# Designing a minibinder for an oily helical surface

How does a small protein hold a surface that offers mostly hydrocarbon and aromatic rings? Nonpolar side chains can cover it, but their shapes must fit, and the scattered polar groups need partners too. This is the problem posed by a site on a ribosomal protein L7/L12 C-terminal domain-containing protein from Corynebacterium.

Target sequence: MKFIYGFATLCFLLTAVTYYMGGRWGWGTAILILGIGTAILTYVEFKKPPRVEFTASVANSIPDDTKVEVARLKRDGDTVSATRCLREAVPGLSLPDAKDAVERFF

Starting binder: SSEFAAAVDELIDVLYELTMYAAQGSPELEEKIEETEEEAEEAAERLLEVVEENPDDPDAPDAYNFVQHVYLFLFIHRFVRAANANQ

Here is the predicted structure of the unmutated complex.
């Protein structure tokens, strides 16, 4: 997956360079934009953390102060802040998994 | 030439929007991403129609090549999204 984006980025950038060298600067710019787009998406794919499931082991790794804050925010009806707080404490926890954990375990 | 410029501008705007939504990686944006993918395909088809309507324009070969690169971009984007959804 990551190599496909990387290969596409290289191909788009090289094509843009050949366009610029040929004097077709408008079309070269258009292709360059595609290359920038794939480069951004390549970076996002390489920086994606491994998917983390909310297990008892993960729950035990969370500081007690954080658990109290998440529970307090849920009790106050601020589920969005509770979910965000939990995600900050557990790097790699997806938004749906964090929301489910707040609803089921807090 | 001006027809090409208008169609290219629209396509680039949609591709920019698609890239920004996709880079955020938020589940709330999945519907927006899919809508924007469809808009990008429609914009690419409109550019292709301009190419077919103006085959003698000096820009027609380069516009056709750009459309092919956009289709490749969209194909790769959708392929990676599908692969990630299965993981």
């Amino acid at each position: 997956m990551k190599f496909i984006y990387g290969f596409a980025t290289l191909c788009f950038l090289l094509t843009a360079v050949t366009y610029y060298m040929g004097g077709r600067w408008g079309w070269g710019t258009a292709i360059l934009i595609l290359g920038i787009g794939t480069a951004i998406l390549t970076y996002v794919e390489f920086k994606k953390p491994p998917r983390v499931e909310f297990t008892a082991s993960v729950a035990n790794s969370i500081p007690d102060d954080t658990k109290v804050e998440v529970a307090r925010l849920k009790r106050d009806g601020d589920t969005v802040s509770a979910t965000r707080c939990l995600r900050e404490a557990v790097p790699g926890l997806s938004l749906p998994d964090a929301k489910d954990a707040v609803e089921r375990f807090f | 030439s001006s027809e090409f410029a208008a169609a290219v501008d629209e396509l680039i705007d949609v591709l920019y929007e698609l890239t920004m939504y996709a880079a955020q990686g938020s589940p709330e944006l999945e519907e927006k991403i899919e809508e924007t993918e469809e808009e990008a395909e429609e914009a690419a088809e409109r550019l292709l129609e301009v190419v077919e309507e103006n085959p003698d324009d000096p820009d027609a070969p380069d516009a056709y090549n750009f459309v092919q690169h956009v289709y490749l971009f969209l194909f790769i984007h959708r392929f990676v999204r599908a692969a990630n959804a299965n993981q």

The 87-residue binder meets the target with its first and third helices. Each mutant is built from and compared with the parent sequence, meaning the best design so far. All structures, and all judgments of whether binding rises, falls or holds, are computed rather than measured.

## Mutant 1

Problem: In the binder's third helix, Asp59 hydrogen-bonds to and rests against target Trp27, while Asn65 hydrogen-bonds to target Tyr19. Is D59N/N65S harmful or helpful?

Solution: Harmful, the prediction suggests, and the parent stays. No reliable pose emerges. Removing the aspartate's charge or shortening the asparagine may weaken a hydrogen bond, but their effects cannot be separated.

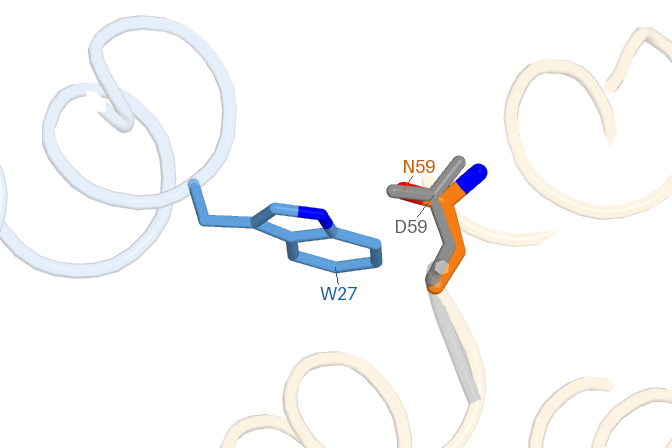
D59N beside target Trp27, with the mutant laid onto the parent's pose; in close-ups, old side chains are gray, new ones orange and target residues blue. Here and below, any dashes link polar atoms that lie close in one sampled model; a bond that most other predictions lack is treated as absent in the text.

## Mutant 2

Problem: Binder Pro27 and Ala44, in the second helix, make no lasting target contact. Binder Asp62 forms a salt bridge with target Arg24, hydrogen-bonds to Tyr19 and lies against Trp27. After P27E/A44L/D62Q, does predicted binding go down?

Solution: Yes, sharply, so the parent stays. The binder's placement becomes uncertain. Neutral glutamine cannot form the salt bridge, a plausible cause, though the other mutations might disturb the fold.

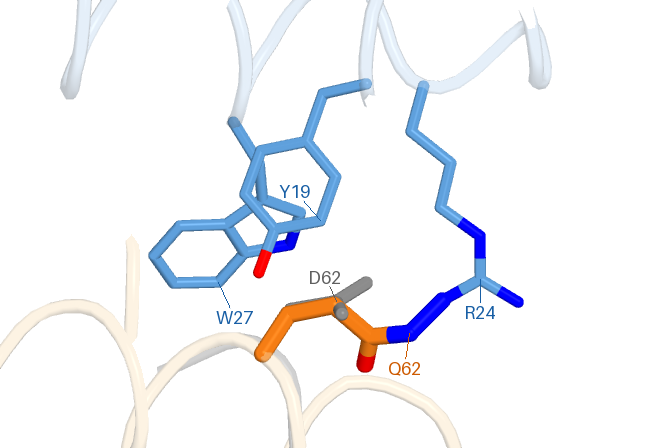
D62Q with target Tyr19, Arg24 and Trp27.

## Mutant 3

Problem: Binder Val8 touches target Trp27, binder His69 touches target Phe12 and Ile31, and binder Asn84 hydrogen-bonds to target Glu45. Indicate whether V8A/H69T/N84F raises, lowers or preserves predicted binding.

Solution: It lowers it greatly and is dropped. No dependable complex is modelled. Two side chains shrink and phenylalanine cannot hydrogen-bond to glutamate, so several explanations are possible.

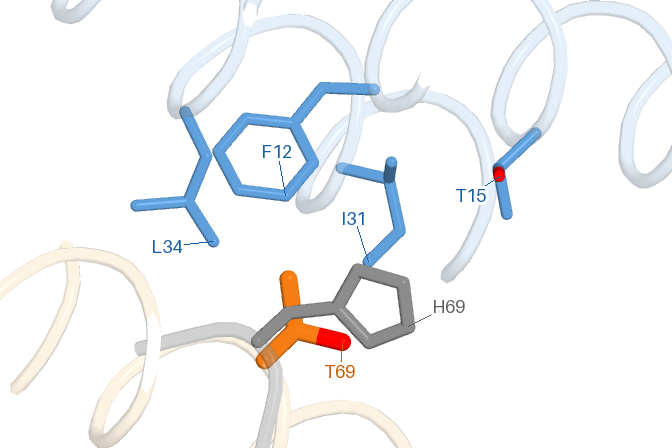
H69T among target Phe12, Thr15, Ile31 and Leu34.

## Mutant 4

Problem: Binder Ile12, in the first helix, contacts target Ala30 and Ile33. Binder Leu72, in the third, contacts target Phe12. Is binding predicted to be better with I12L/L72M?

Solution: No, about the same, and the parent is retained. Binder Leu12 keeps only target Ile33, and binder Met72 still meets target Phe12. Binder Asp62 gains packing against target Tyr19, while binder His69 leaves target Ile31. Similar-sized nonpolar replacements seem tolerated here.

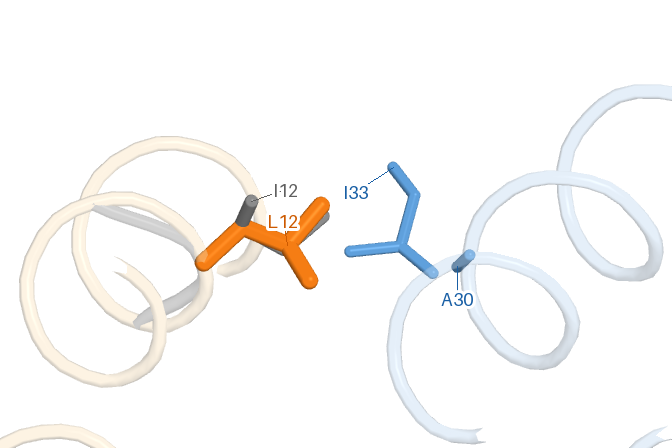
I12L near target Ala30 and Ile33, with the old binder laid onto the new pose.

## Mutant 5

Problem: Binder Ser26 sits in a loop without a consistent target contact. In the third helix, Ala63 lies against target Trp27 and Val70 against target Leu34. Is S26G/A63Y/V70M harmful or helpful?

Solution: Very harmful, by prediction, so it is discarded. No trustworthy pose is found. Tyrosine may be too large for a space that suits alanine, although the methionine or a looser loop could also contribute.

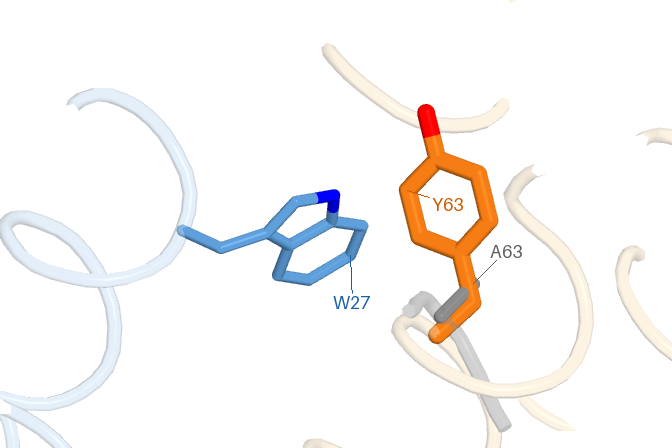
A63Y beside target Trp27.

## Mutant 6

Problem: Binder Pro27 has no regular target partner, and binder Asp59 hydrogen-bonds to target Trp27. Binder Phe73 spans target Phe12, Leu34, Gly37 and Thr38. Does P27R/D59L/F73P reduce predicted binding?

Solution: Yes, severely; the parent stands. The model cannot place the binder with confidence. Proline removes a central aromatic ring and probably distorts the third helix, while leucine cannot accept the tryptophan's hydrogen bond. Neither effect is isolated.

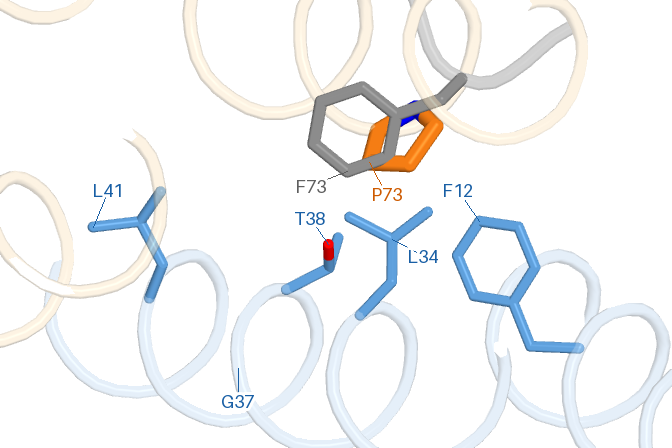
F73P facing target Phe12, Leu34, Gly37, Thr38 and Leu41.

## Mutant 7

Problem: Near the end of the binder's third helix, Asn84 hydrogen-bonds to target Glu45. Does N84S raise, lower or preserve predicted binding?

Solution: It lowers it, and asparagine stays. The pose is too uncertain to show new contacts. Serine can donate a hydrogen bond but may be too short to reach the glutamate. A need for that bond would also fit mutant 3.

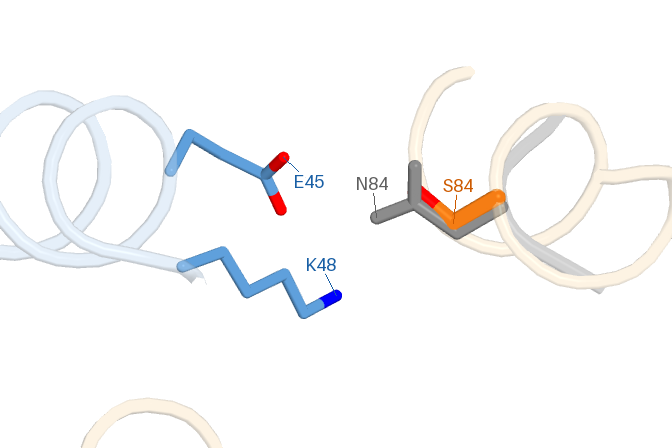
N84S near target Glu45 and Lys48, with the mutant laid onto the parent's pose.

## Mutant 8

Problem: Binder Glu17, in the first helix, has no stable target contact, while binder Leu72 leans on target Phe12. Does the model favor binding with E17R/L72F?

Solution: Yes, and this becomes the parent sequence. Binder Phe72 touches target Ala8 as well as Phe12. A broad ring may cover this nonpolar patch better than leucine or methionine. Binder Arg17 makes no lasting contact, but an indirect benefit from the charge reversal remains possible.

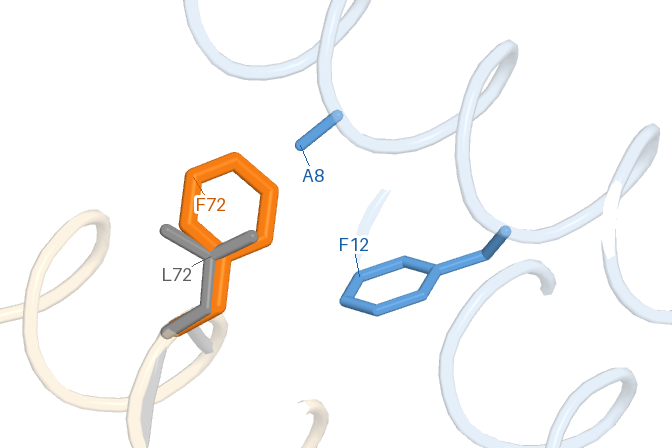
L72F with target Ala8 and Phe12, the old binder laid onto the new pose.

## Mutant 9

Problem: Early in the binder's first helix, Phe4 has no steady target partner and Val8 touches target Trp27. Is F4N/V8A harmful or helpful?

Solution: Helpful, the prediction suggests, and both mutations carry forward. Binder Asn4 and Ala8 both meet target Trp27, perhaps because smaller side chains let its ring settle closer. The backbone of binder Gln87 gains a hydrogen bond to target Arg51, while binder Phe73 loses target Gly37. V8A, also present in mutant 3, is thus acceptable in this company.

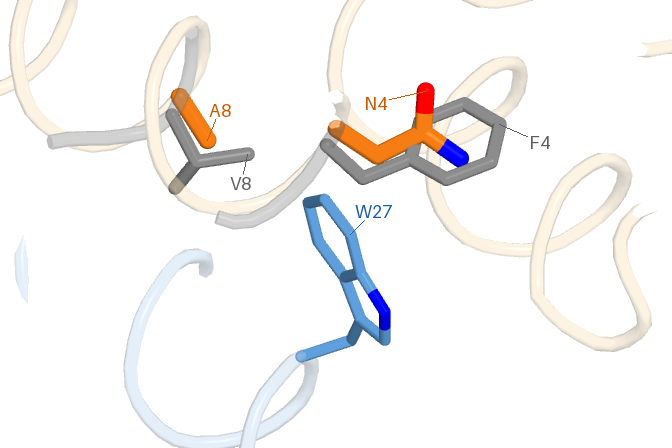
F4N/V8A around target Trp27.

## Mutant 10

Problem: Binder Thr19 lies against target Gly37, Ile40 and Leu41. Binder Asn65 hydrogen-bonds to target Tyr19, and binder His77 grazes target Tyr5. After T19Y/N65F/H77Y, does predicted binding fall?

Solution: Yes, so the parent remains. The binder's new Tyr19 touches target Leu34, Gly37 and Leu41, and its Tyr77 reaches target Leu41. Binder Phe65 touches target Tyr19 without a hydrogen bond, and binder Asp59 loses its bond to target Trp27. The added bulk may shift the interface at the expense of these polar interactions.

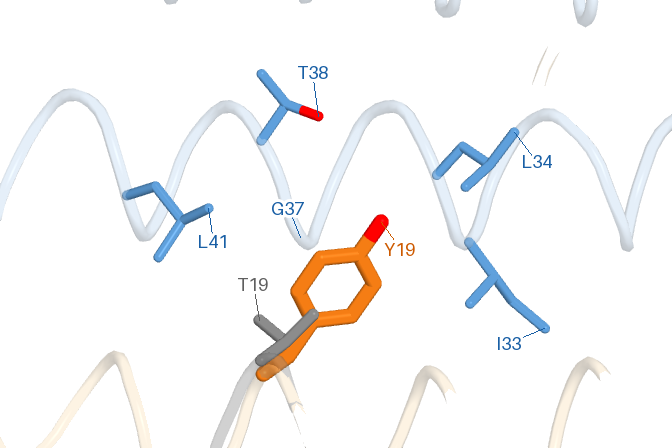
T19Y near target Ile33, Leu34, Gly37, Thr38 and Leu41, with the old binder laid onto the new pose.

## Mutant 11

Problem: Binder His77, in the third helix, only brushes target Tyr5. Indicate whether H77R raises, lowers or preserves predicted binding.

Solution: It lowers it, and histidine stays. Binder Arg77 hydrogen-bonds to target Tyr5 and lies against it and Leu41. However, the first helix trades contacts: binder Leu15, Ala22 and Ala23 gain some, while binder Asn4, Ile12 and Thr19 lose target Trp27, Ile33 and Ile40, respectively. A larger residue here may displace the binder enough to outweigh a new hydrogen bond.

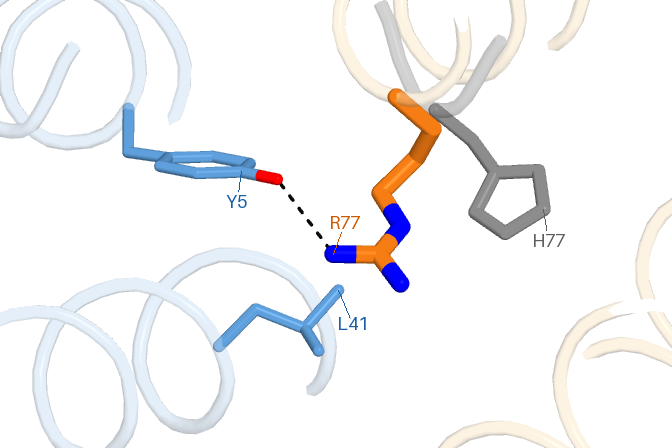
H77R with target Tyr5 and Leu41.

## Mutant 12

Problem: Binder Phe79, late in the third helix, covers target Met1 and Ile4. Is the binder expected to bind better with F79I?

Solution: Yes, and the mutation joins the parent sequence. Binder Ile79 touches only target Met1. Binder Phe73 trades target Leu34 for Leu41, binder Thr19 loses target Ile40, and the bond to target Arg51 disappears. These contacts do not explain the gain, though a compact side chain may fit this edge more easily.

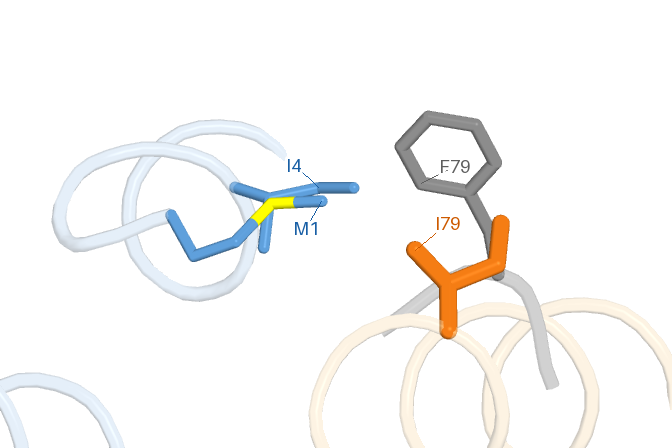
F79I beside target Met1 and Ile4.

## Mutant 13

Problem: Binder Asp62 nestles among target Tyr19, Arg24 and Trp27, hydrogen-bonding to the tyrosine and forming a salt bridge with the arginine. Is D62Q alone harmful or helpful?

Solution: Very harmful, according to the prediction, so aspartate stays. Binder Gln62 touches the same residues but loses the salt bridge and hydrogen bond. New contacts from binder His69 to target Thr15 and Ile31 do not compensate. The short, charged side chain appears essential, and its loss could suffice to explain mutant 2.

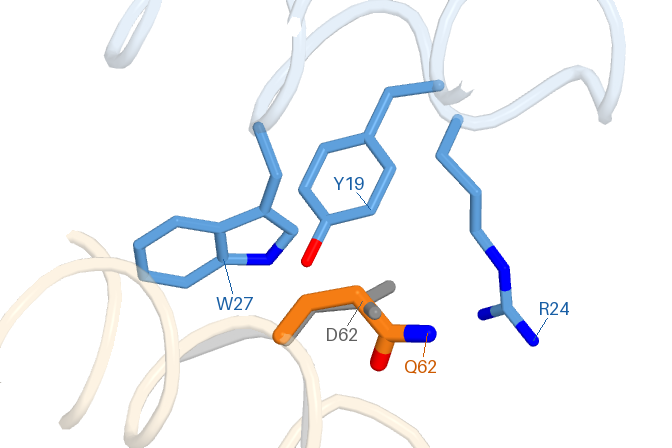
D62Q among target Tyr19, Arg24 and Trp27.

## Mutant 14

Problem: Binder Ala23, late in the first helix, skims target Ile40, Leu41 and Val44. Does predicted binding go down after A23L?

Solution: Yes, steeply, and alanine is kept. No credible pose results. Leucine suits these nonpolar neighbors chemically, so the likely difficulty is a lack of room.

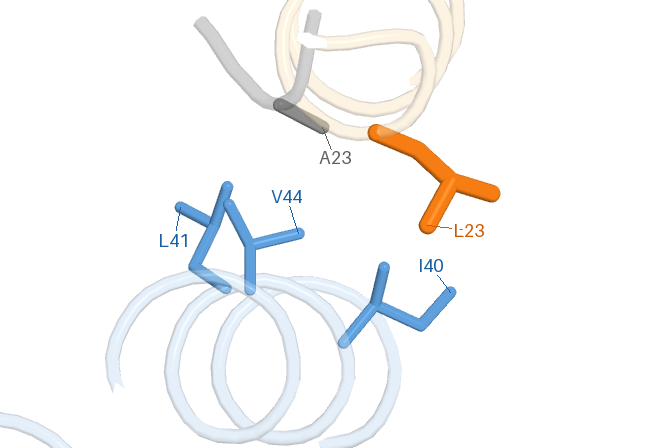
A23L facing target Ile40, Leu41 and Val44.

## Mutant 15

Problem: Binder Asn86, near the C-terminus, lightly touches target Leu95 and Pro96. Does N86K raise, lower or preserve predicted binding?

Solution: It roughly preserves it, leaving the parent unchanged. Binder Lys86 merely grazes target Ser94. This peripheral position probably contributes little with either side chain.

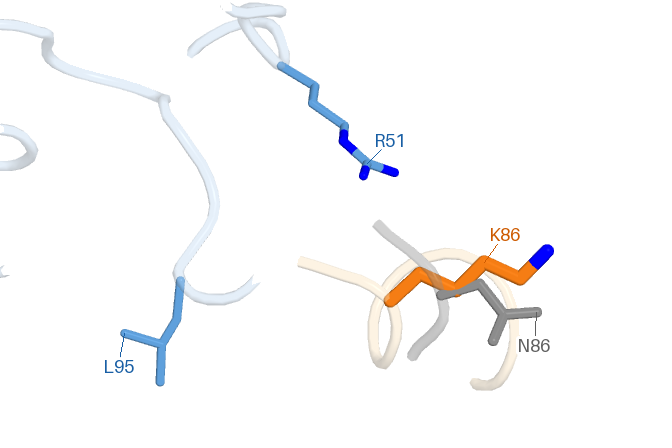
N86K near target Arg51 and Leu95.

## Mutant 16

Problem: Binder Thr19 contacts target Gly37 and Leu41, binder Ala22 brushes target Leu41, and binder Gln68 has no persistent target contact. Is predicted binding better with T19V/A22S/Q68L?

Solution: Yes, and all three mutations carry forward. Binder Val19 adds target Ile40, and binder Phe73 regains target Leu34. Binder Ser22 skims target Leu41 and Val44, while binder Leu68 has no steady partner. Valine keeps threonine's shape but replaces its hydroxyl with a methyl, which plausibly suits this oily patch, although its contribution is not isolated.

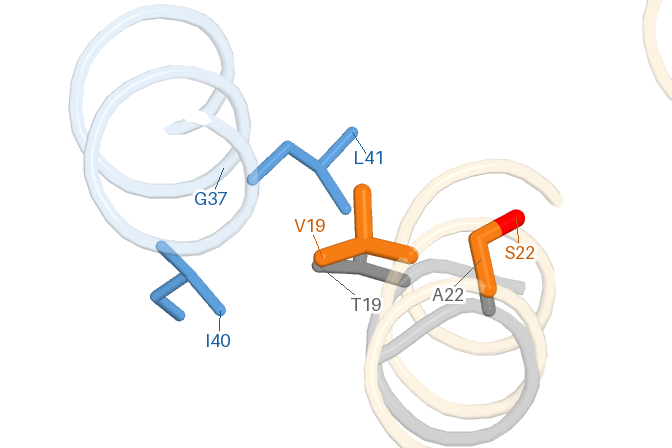
T19V/A22S with target Gly37, Ile40 and Leu41.

## Mutant 17

Problem: Binder Asp59 hydrogen-bonds to target Trp27. Binder Asp62 pairs with target Arg24 and touches Tyr19 and Trp27. Is D59R/D62G harmful or helpful?

Solution: Very harmful, the model suggests, so the parent stands. No convincing pose remains. Both negative charges vanish and a positive one arrives near the target's arginine, probably undoing the polar anchor. Glycine may also weaken the helix.

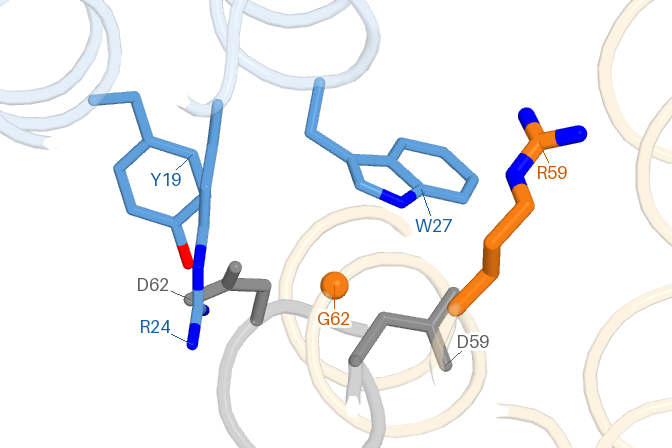
D59R/D62G near target Tyr19, Arg24 and Trp27.

## What this target wants

The best design is mutant 16, carrying F4N/V8A/E17R/T19V/A22S/Q68L/L72F/F79I. It is predicted to bind far better than the starting design, with a confidently modelled interface.

Final binder: SSENAAAADELIDVLYRLVMYSAQGSPELEEKIEETEEEAEEAAERLLEVVEENPDDPDAPDAYNFVLHVYFFLFIHRIVRAANANQ

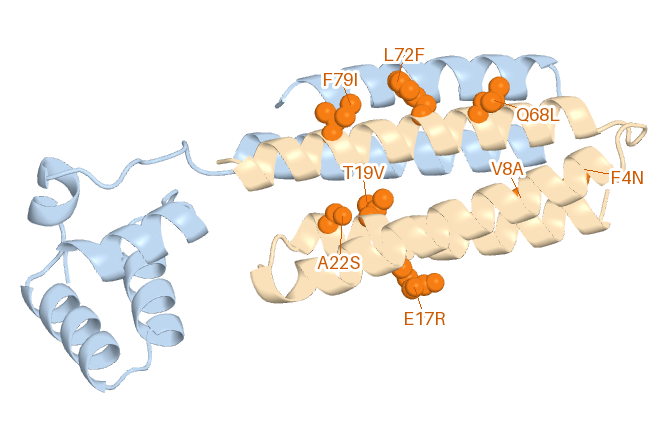
The final complex, with the target pale blue, the binder pale orange and side chains that differ from the start as orange spheres.

The predictions favor a nonpolar center held between polar anchors. At one end, binder Asp62 pairs with target Arg24, and binder Asp59 and Asn65 hydrogen-bond to target Trp27 and Tyr19. At the other, binder Asn84 bonds to target Glu45. Single mutations support keeping Asp62 and Asn84; the evidence for Asp59 and Asn65 comes only from combinations.

In the center, the favored design sets binder Phe66, Phe72 and Phe73 across the surface formed by target Ala8, Phe12, Trp27, Leu34 and Leu41. Branched nonpolar side chains at binder positions 12, 19, 70, 76, 79 and 80 extend the coverage, while small ones at binder positions 4, 8 and 63 surround target Trp27.

The predictions argue against neutralizing binder Asp62, shortening binder Asn84, or enlarging binder Ala23 or His77, and proline within the third helix is suspect. On this surface, they favor close fit and intact polar partners over added bulk.